The target was the endoribonuclease YoeB from Lactobacillaceae: MNNWHVQAVKSARKDLKKARQSNLNRALMEIIDTLRTNPYAQTQSFEKLTPPAAGKYSRRLNSQHRVVYIIDIPSHTVTILSAWSHYE

The starting design was a nanobody, numbered here sequentially along its chain: QVQLQESGGGLVQAGGSLRLSCAASGHTSSSYTMGWFRQAPGKEREFVGAIGRSGSRTSYADSVKDRFTISRDNAKNTVYLEMNNLKPEDTAVYYCAADDIDLSPKRDEEDYEYWGQGTQVTVSS

Co-folded model of the target and the binder:
Amino acid sequence: MNNWHVQAVKSARKDLKKARQSNLNRALMEIIDTLRTNPYAQTQSFEKLTPPAAGKYSRRLNSQHRVVYIIDIPSHTVTILSAWSHYE
Amino acid sequence: QVQLQESGGGLVQAGGSLRLSCAASGHTSSSYTMGWFRQAPGKEREFVGAIGRSGSRTSYADSVKDRFTISRDNAKNTVYLEMNNLKPEDTAVYYCAADDIDLSPKRDEEDYEYWGQGTQVTVSS
């Protein structure tokens, strides 16, 4: 079992709450389960964001919204940076 | 969605013991961390303790350390707060809280998404 620790920055908590209380709740929890298992899994429109040196990844909640995160391999930790990020 | 229901509150004499329960139900696959908070009349809600998903990681407020024990029974989806050597200053409404994203035991109430309605604990001198 590849247990990654998933956490979120404080600035992402409001957006995570919004997603939990919306019709995107199931999609969010599927992404969270994926992050716990394999944050590199080739599902949910997985993408390494530009610039590559920033080390940011995204997965889509739907066509408009994504979860953006970073991966720390030594600590086996995924940190969610935003969860409702659409270019607004 | 996770729904939480506290039980086991009541009136107890100082020095006594009480065990609170928090039963969880809902759509999560039981992957959650649980926290206990309390609020005395006229005071802000404060952290009491928390237990991580596996049950092996716990954290306690200094004021209750060595007197309170948190445990969980994942087969029953229930978390317990065993309170010993109770003092009048432990009088409060006790709330359980849960989060299904960060499964570490957390001290900040803003880190918990789901909350119970609370159960009253009254410790008489």
């Amino acid at each position: 079992m590849n247990n990654w620790h998933v956490q979120a920055v404080k600035s992402a908590r409001k957006d995570l709450k919004k997603a939990r209380q919306s019709n995107l709740n199931r999609a969010l929890m599927e992404i969270i389960d994926t992050l716990r298992t394999n944050p590199y899994a080739q599902t949910q429109s997985f993408e390494k964001l530009t610039p590559p040196a920033a080390g940011k990844y995204s997965r889509r909640l739907n066509s408009q919204h994504r979860v953006v995160y970073i991966i720390d391999i030594p600590s086996h930790t995924v940190t969610i940076l935003s969860a409702w990020s659409h270019y607004e | 969605q996770v729904q939480l229901q506290e039980s086991g509150g009541g009136l107890v004499q100082a020095g006594g013991s009480l065990r609170l329960s928090c039963a969880a139900s809902g759509h999560t696959s039981s992957s959650y961390t649980m926290g206990w908070f309390r609020q005395a009349p006229g005071k802000e809600r404060e952290f009491v303790g928390a237990i991580g998903r596996s049950g092996s990681r716990t954290s306690y407020a200094d004021s209750v350390k060595d007197r309170f024990t948190i445990s969980r029974d994942n087969a029953k989806n229930t978390v317990y707060l065993e309170m010993n050597n109770l003092k009048p200053e432990d009088t409060a409404v006790y709330y359980c809280a849960a989060d299904d994203i960060d499964l570490s035991p957390k001290r900040d109430e803003e880190d918990y998404e789901y909350w119970g309605q609370g159960t009253q604990v009254t410790v008489s001198s």

All structures and binding outcomes below were computed, and none was measured in an experiment.

The first trial combined D99V and D102V in the binder's CDR3 loop and was predicted to be very harmful. D99 had formed a salt bridge with the target's R20, while D102 had rested against the target's Q7. With valines in their place, the binder had no reliable modelled position. Losing negative charge beside a basic surface was a plausible cause, although the effects of the swaps could not be separated. The starting design remained the current lead.

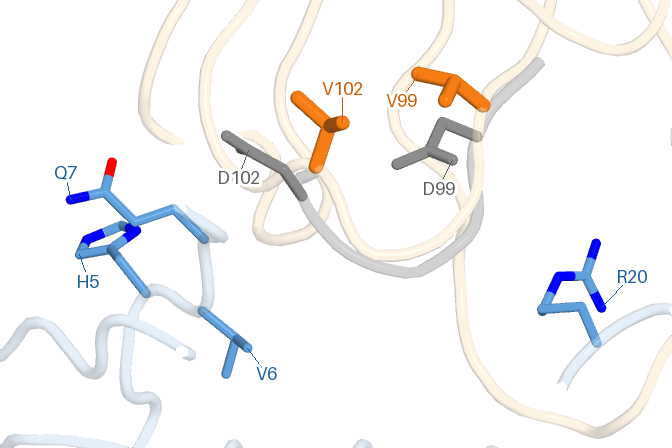
D99V and D102V with target H5, V6, Q7 and R20, showing old side chains in gray, new ones in orange and target residues in blue. Each close-up shows one of several predicted models, with close polar atoms joined by dashes; the text goes by what most predictions agree on, which may be fewer bonds.

Trial 2 paired D100E with D111Q in CDR3 and gave a better predicted binder. The longer E100 kept the salt bridge to target R20 and the backbone hydrogen bond to target R36, and it packed against R20 where D100 had touched target M29. Q111 still lay against target R13 but exchanged a salt bridge for a backbone hydrogen bond.

Nearby binder residues adjusted: D99 switched its salt bridge from R20 to R13, Y114 gained a hydrogen bond to R20, and I101 stopped packing against R20. The benefit may have come from this redistribution of partners around the arginines. Neither swap could be credited alone, and both were carried forward in the current lead.

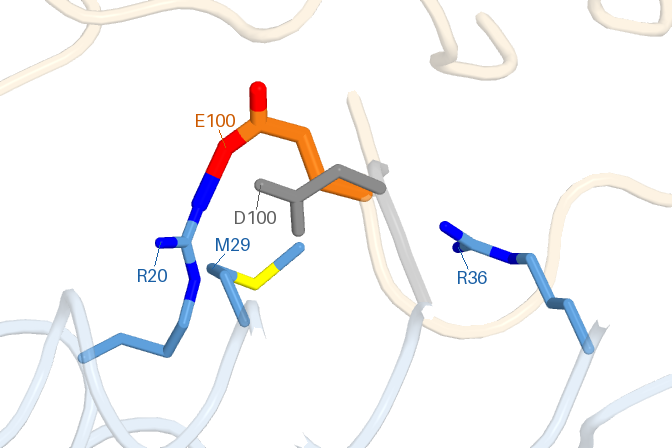
D100E with target R20, M29 and R36.

In trial 3, the CDR3 swaps L103P and S104I were predicted to bind much worse than the current lead. L103 had packed against target R36, and S104 had only grazed target H5. The variant found no dependable pose. Proline restricts the backbone and removes its hydrogen-bond donor, while isoleucine replaces a small hydroxyl group with branched bulk, so either could have disturbed this stretch of the loop.

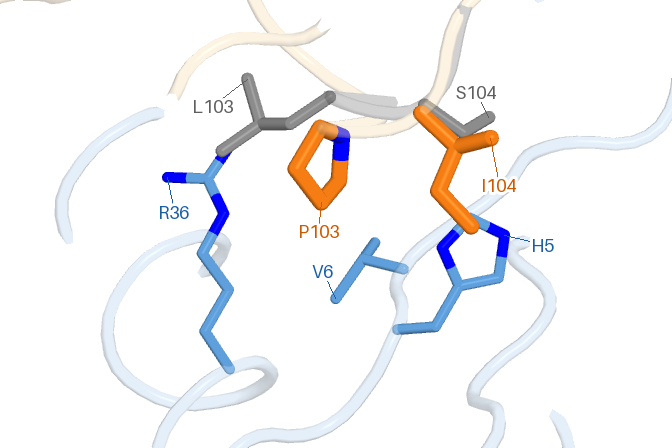
L103P and S104I, overlaid on the earlier pose, with target H5, V6 and R36.

Trial 4 made the single swap L103Y, which was predicted to be strongly harmful. The leucine's contact with target R36 gave way to a complex too uncertain to interpret. Although aromatic rings can stack against arginine, the result suggested that a large, rigid ring was poorly accommodated here.

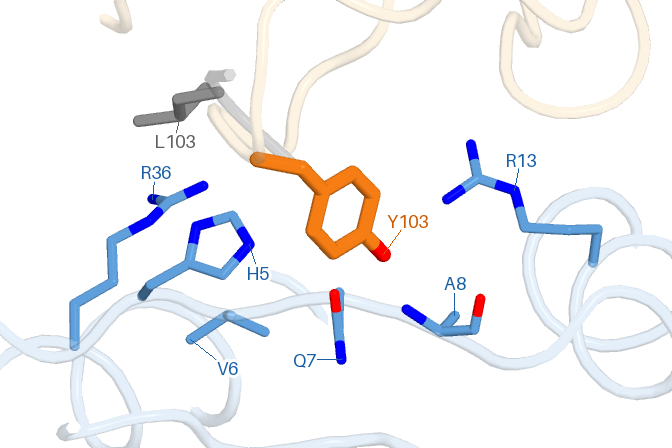
L103Y, overlaid on the earlier pose, with target H5 to A8, R13 and R36.

E100H and D102Y, tested together in trial 5, produced a far poorer predicted binder. E100 had linked target R20 and R36 through its side chain and backbone, and D102 had touched target Q7. No convincing arrangement replaced these contacts. A mostly neutral histidine would be a weak substitute for glutamate opposite arginine, and tyrosine added bulk while removing further negative charge, but the share of each remained unknown.

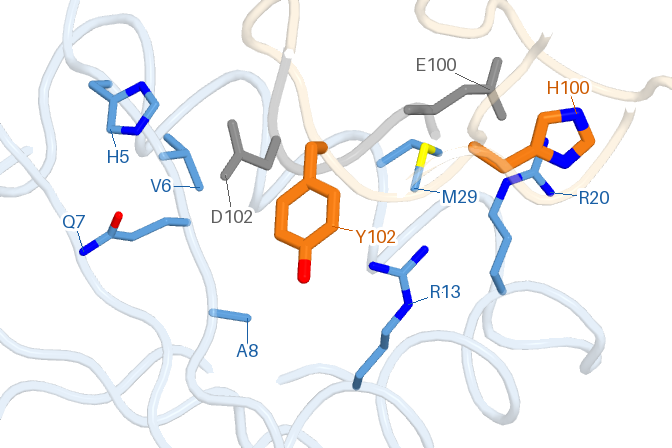
E100H and D102Y with target H5 to A8, R13, R20 and M29.

Trial 6 introduced S104L and E113D in CDR3, and the pair was predicted to bind far worse. S104 had been at the edge of target H5, and E113 had made a salt bridge with target R20. The variant could not be placed reliably. Aspartate preserves glutamate's charge but shortens its reach, which may have compromised that bridge, though the larger side chain at 104 could equally have been responsible.

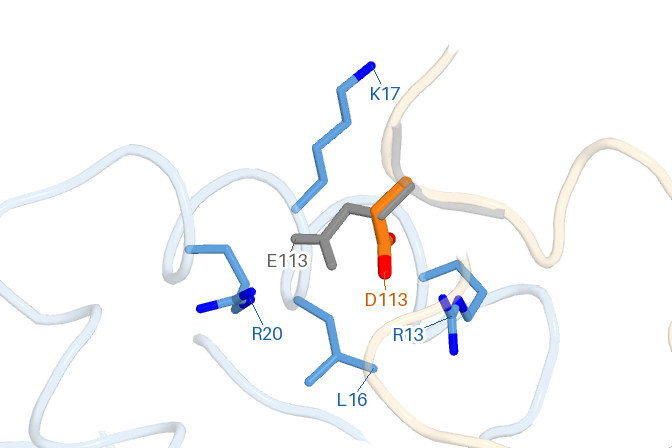
E113D, overlaid on the earlier pose, with target R13, L16, K17 and R20.

The CDR3 swaps of trial 7, E110N and Y112S, were predicted to be highly harmful. Both original residues had been peripheral, with E110 brushing target K10 and R13 and Y112 brushing R13, yet the variant had no well-defined binding position. Such light contacts did not explain the size of the loss. The acid may have contributed longer-range attraction, or the tyrosine may have supported the loop's shape.

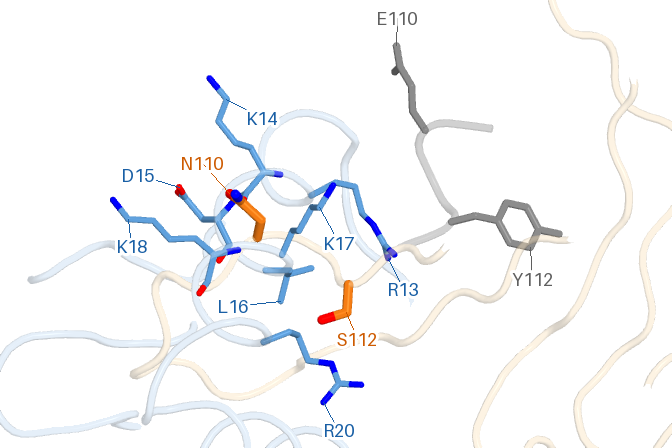
E110N and Y112S, overlaid on the earlier pose, with target R13 to K18 and R20.

Trial 8 replaced CDR3 aspartates with glycine, D99G and D108G, and yielded a much poorer predicted binder. In the current lead, D99 had paired with target R13 and D108 with target K10. Glycine can form neither salt bridge and also makes a backbone more flexible. Lost attraction and a looser loop could both have contributed to the absence of a credible pose.

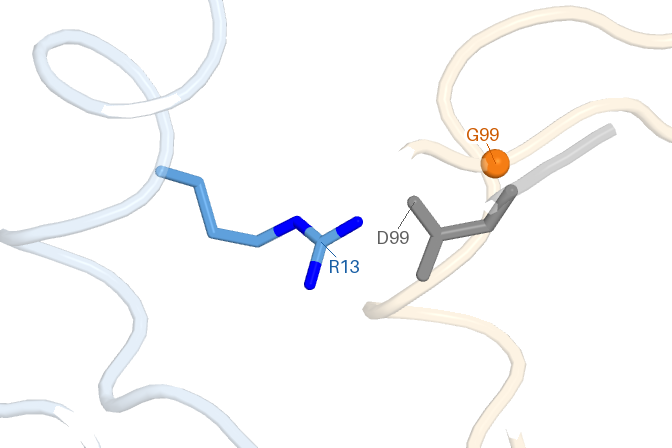
D99G with target R13.

Trial 9 combined S29F in CDR1 with E113D and was predicted to bind much worse. Binder position 29 made no consistent contact as either serine or phenylalanine. The binder shifted on the target, and D113 formed salt bridges with target R13 and K17, whereas E113 had paired with target R20.

In the shifted pose, binder E100 lost its links to target R20 and R36 and leaned on K17, while binder I101 left target I32. In CDR2, R53 gained a salt bridge with target D33, but R57 came close to the like-charged R36. The new salt bridges apparently did not compensate for the loss of the central contacts.

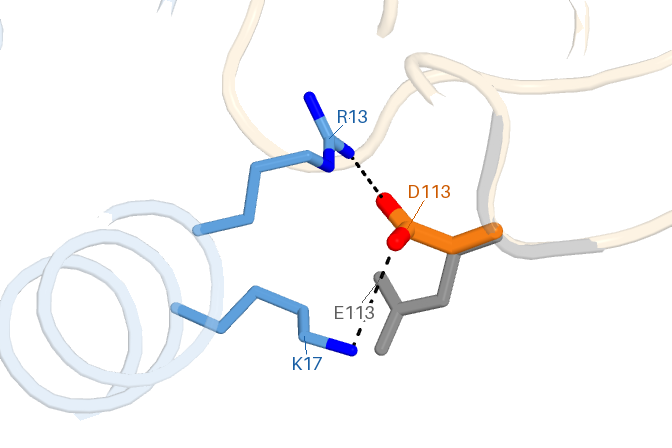
E113D, with the old binder overlaid on the new pose, beside target R13 and K17.

S104T, the only swap in trial 10, was predicted to be harmful, though less so than the preceding losses. Threonine packed against target H5, which serine had scarcely reached, and binder E110 gained a contact with target K10. These additions did not account for the decline, and they showed that more contact need not mean better predicted binding.

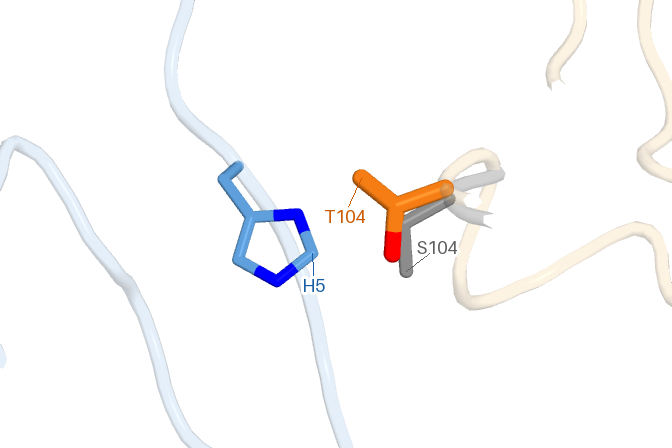
S104T with target H5.

In trial 11, Q111D and E113D together made a far poorer predicted binder. Q111 had packed and hydrogen-bonded against target R13, and E113 had paired with target R20, but the variant's placement was uncertain. Aspartate at 111 had been compatible with a defined pose in the starting design, which cast some suspicion on E113D. That swap had now appeared with different partners in several large losses, although never alone.

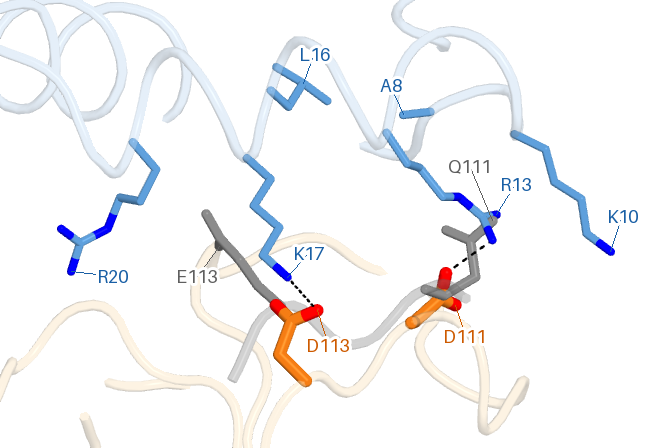
Q111D and E113D with target A8, K10, R13, L16, K17 and R20.

Trial 12 tested D108E with Y112R, a combination predicted to be severely harmful. D108 had formed a salt bridge with target K10, and Y112 had lightly touched target R13. No trustworthy pose emerged. Glutamate retained the charge at 108 but altered its reach, while arginine brought positive charge near R13 and removed an aromatic ring. Any of these changes might have unsettled the loop.

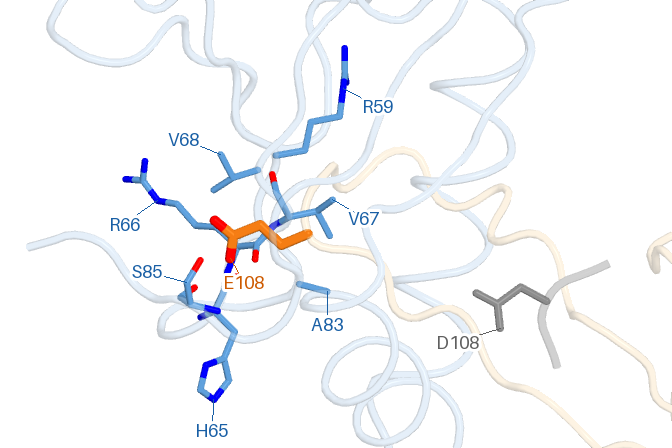
D108E, overlaid on the earlier pose, with target R59, H65 to V68, A83 and S85.

Trial 13 made the conservative CDR3 swap I101L, and the variant was predicted to bind far worse. I101 had packed against target R13 and I32 while its backbone hydrogen-bonded to target R36. With leucine, the binder no longer settled into a clear position. Because these side chains have the same size and similar hydrophobicity, the result pointed to shape: isoleucine branches closer to the backbone, which affects both packing and loop conformation.

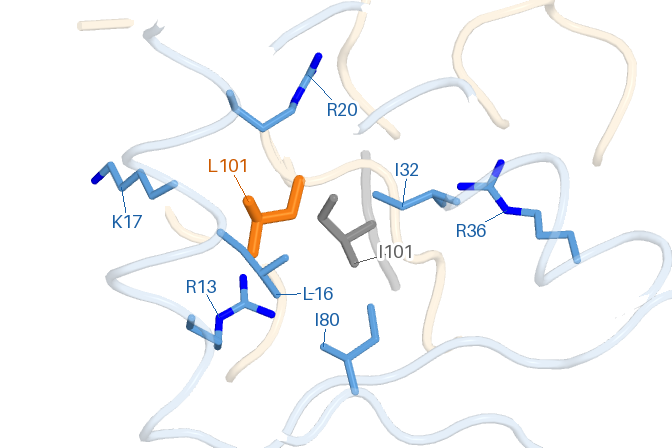
I101L with target R13, L16, K17, R20, I32, R36 and I80.

D102W, in trial 14, gave a much poorer predicted binder. Where aspartate had touched target Q7, tryptophan spread across target V6, Q7, A8 and I32, and the binder moved. Binder E100 lost its bonds to target R20 and R36, and binder I101 lost its contact with I32. Binder K106 gained a hydrogen bond to the V6 backbone and E113 a salt bridge with target K17, but binder R53 approached the like-charged R20. The ring seemed to gain its own contacts by displacing more valuable ones.

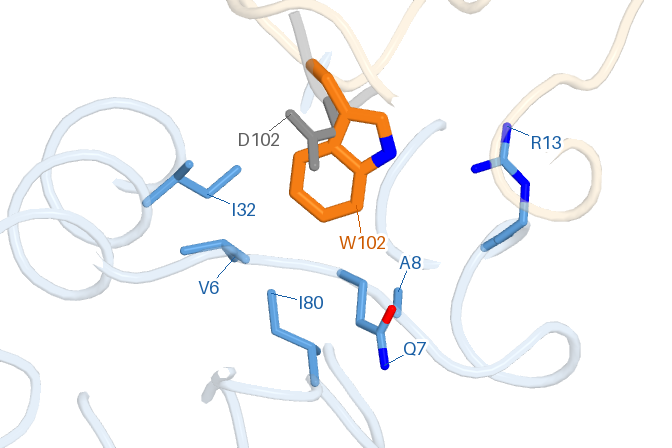
D102W, with the old binder overlaid on the new pose, beside target V6, Q7, A8, R13, I32 and I80.

Trial 15 added acids to CDR3 through Q111E and Y114D and was predicted to bind worse. E111 stayed against target R13 and replaced the backbone hydrogen bond with a salt bridge. D114 likewise formed a salt bridge with target R20 in place of tyrosine's hydrogen bond. These contacts looked favorable and did not explain the outcome. Possibly the arginines, already paired with binder D99, E100 and E113, had little to gain from further acids.

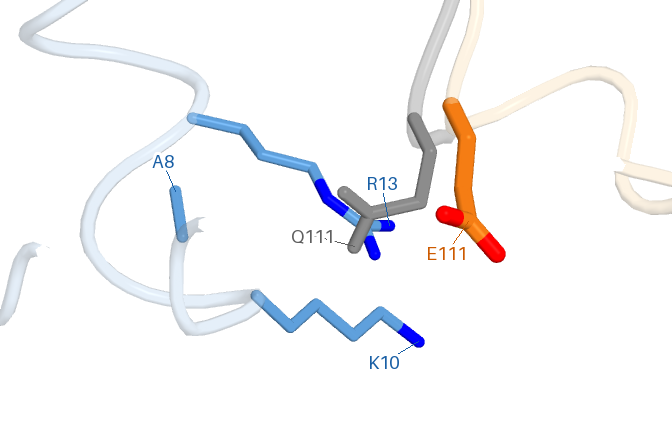
Q111E with target A8, K10 and R13.

The CDR2 swap R53S, in trial 16, was predicted to be very harmful. R53 had made no stable contact with the target in the current lead, yet the serine variant lacked a reliable pose. Direct contacts offered no explanation, and an indirect role, such as supporting the acidic CDR3, remained conjecture.

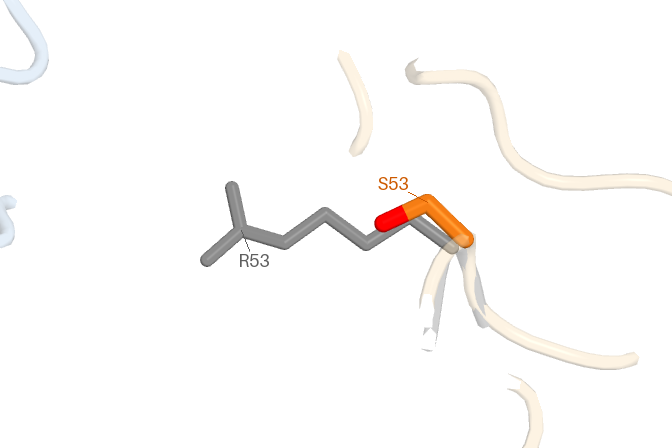
R53S, overlaid on the earlier pose, with no target residue near enough to be drawn.

Trial 17 reversed a charge with D102R and produced a far poorer predicted binder. The aspartate's contact with target Q7 gave way to an ill-defined complex. Repulsion from the basic target may have contributed, but the neutral tryptophan had also fared badly, as had the pairs containing valine or tyrosine here. Taken together, these results suggested a preference for a small acidic side chain at 102.

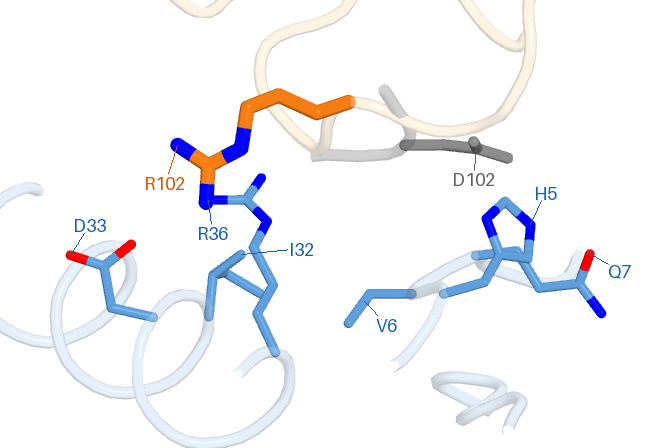
D102R, overlaid on the earlier pose, with target H5, V6, Q7, I32, D33 and R36.

In trial 18, I101Y was predicted to bind much worse. Isoleucine's packing against target R13 and I32 and its backbone bond to target R36 had no dependable counterpart in the variant. Tyrosine is larger, flatter and more polar, and alongside the leucine result this implied a site that selected closely for isoleucine's shape.

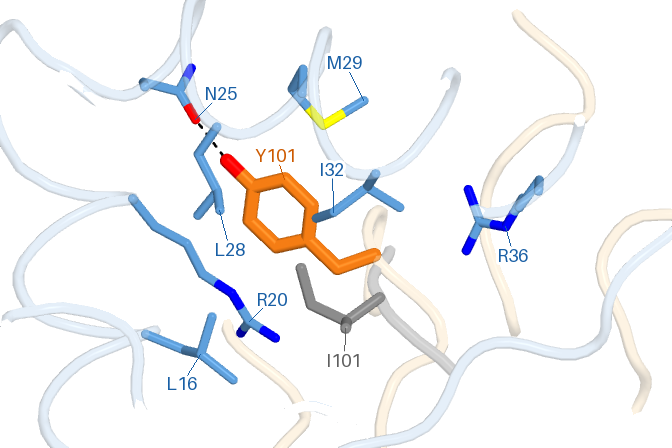
I101Y with target L16, R20, N25, L28, M29, I32 and R36.

Trial 19 made the swap L103D, which was predicted to be helpful. Leucine had merely packed against target R36, whereas aspartate formed a salt bridge with it. D103 also lay against target H5 and V6 and hydrogen-bonded to the V6 backbone, including a backbone-to-backbone bond. The pose shifted, bringing binder R57 into a hydrogen bond with H5 and binder R53 against R36 despite their like charges.

A short acid appeared to suit this position, where tyrosine had not, because it could complement the arginine while letting the loop approach the target's strand. The swap was retained in the current lead.

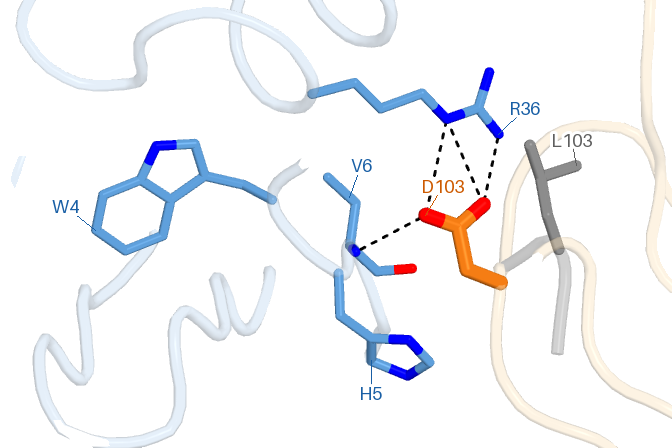
L103D with target W4, H5, V6 and R36.

The best design overall carried D100E, L103D and D111Q and was predicted to bind far better than the starting nanobody, with a confidently modelled interface: QVQLQESGGGLVQAGGSLRLSCAASGHTSSSYTMGWFRQAPGKEREFVGAIGRSGSRTSYADSVKDRFTISRDNAKNTVYLEMNNLKPEDTAVYYCAADEIDDSPKRDEEQYEYWGQGTQVTVSS

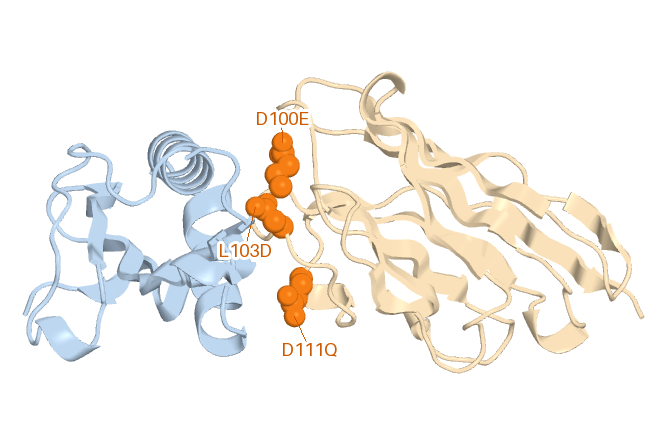
The whole final complex, with the target in pale blue, the binder in pale orange and side chains that differ from the start as orange spheres.

Against this target, the predictions favored a CDR3 that placed acids precisely opposite basic helical residues: E100 and E113 at the target's R20, D103 at its R36 and D108 at its K10. Neutral hydrogen-bonding side chains completed this network, with binder Q111 at target R13 and Y114 at R20. The hydrophobic center called for isoleucine at binder position 101, which in the final design packed among target L16, R20, L28, M29 and I32 and shared with E100 the backbone bonding to R36. Along the target's strand from H5 to A8, the predictions favored the small polar residues D102, D103 and S104, supported by R57 from CDR2.

The changes to avoid were bulky side chains at binder positions 102 to 104, even a close substitute for I101, and the removal of R53. Combinations that removed the acids at 99, 100 or 108, shortened E113 or replaced Y112 were also disfavored, although their individual effects were not isolated. Extra salt bridges or broader packing did not by themselves improve predicted binding, and the favored designs kept E100 and I101 anchored between the target's R20 and R36.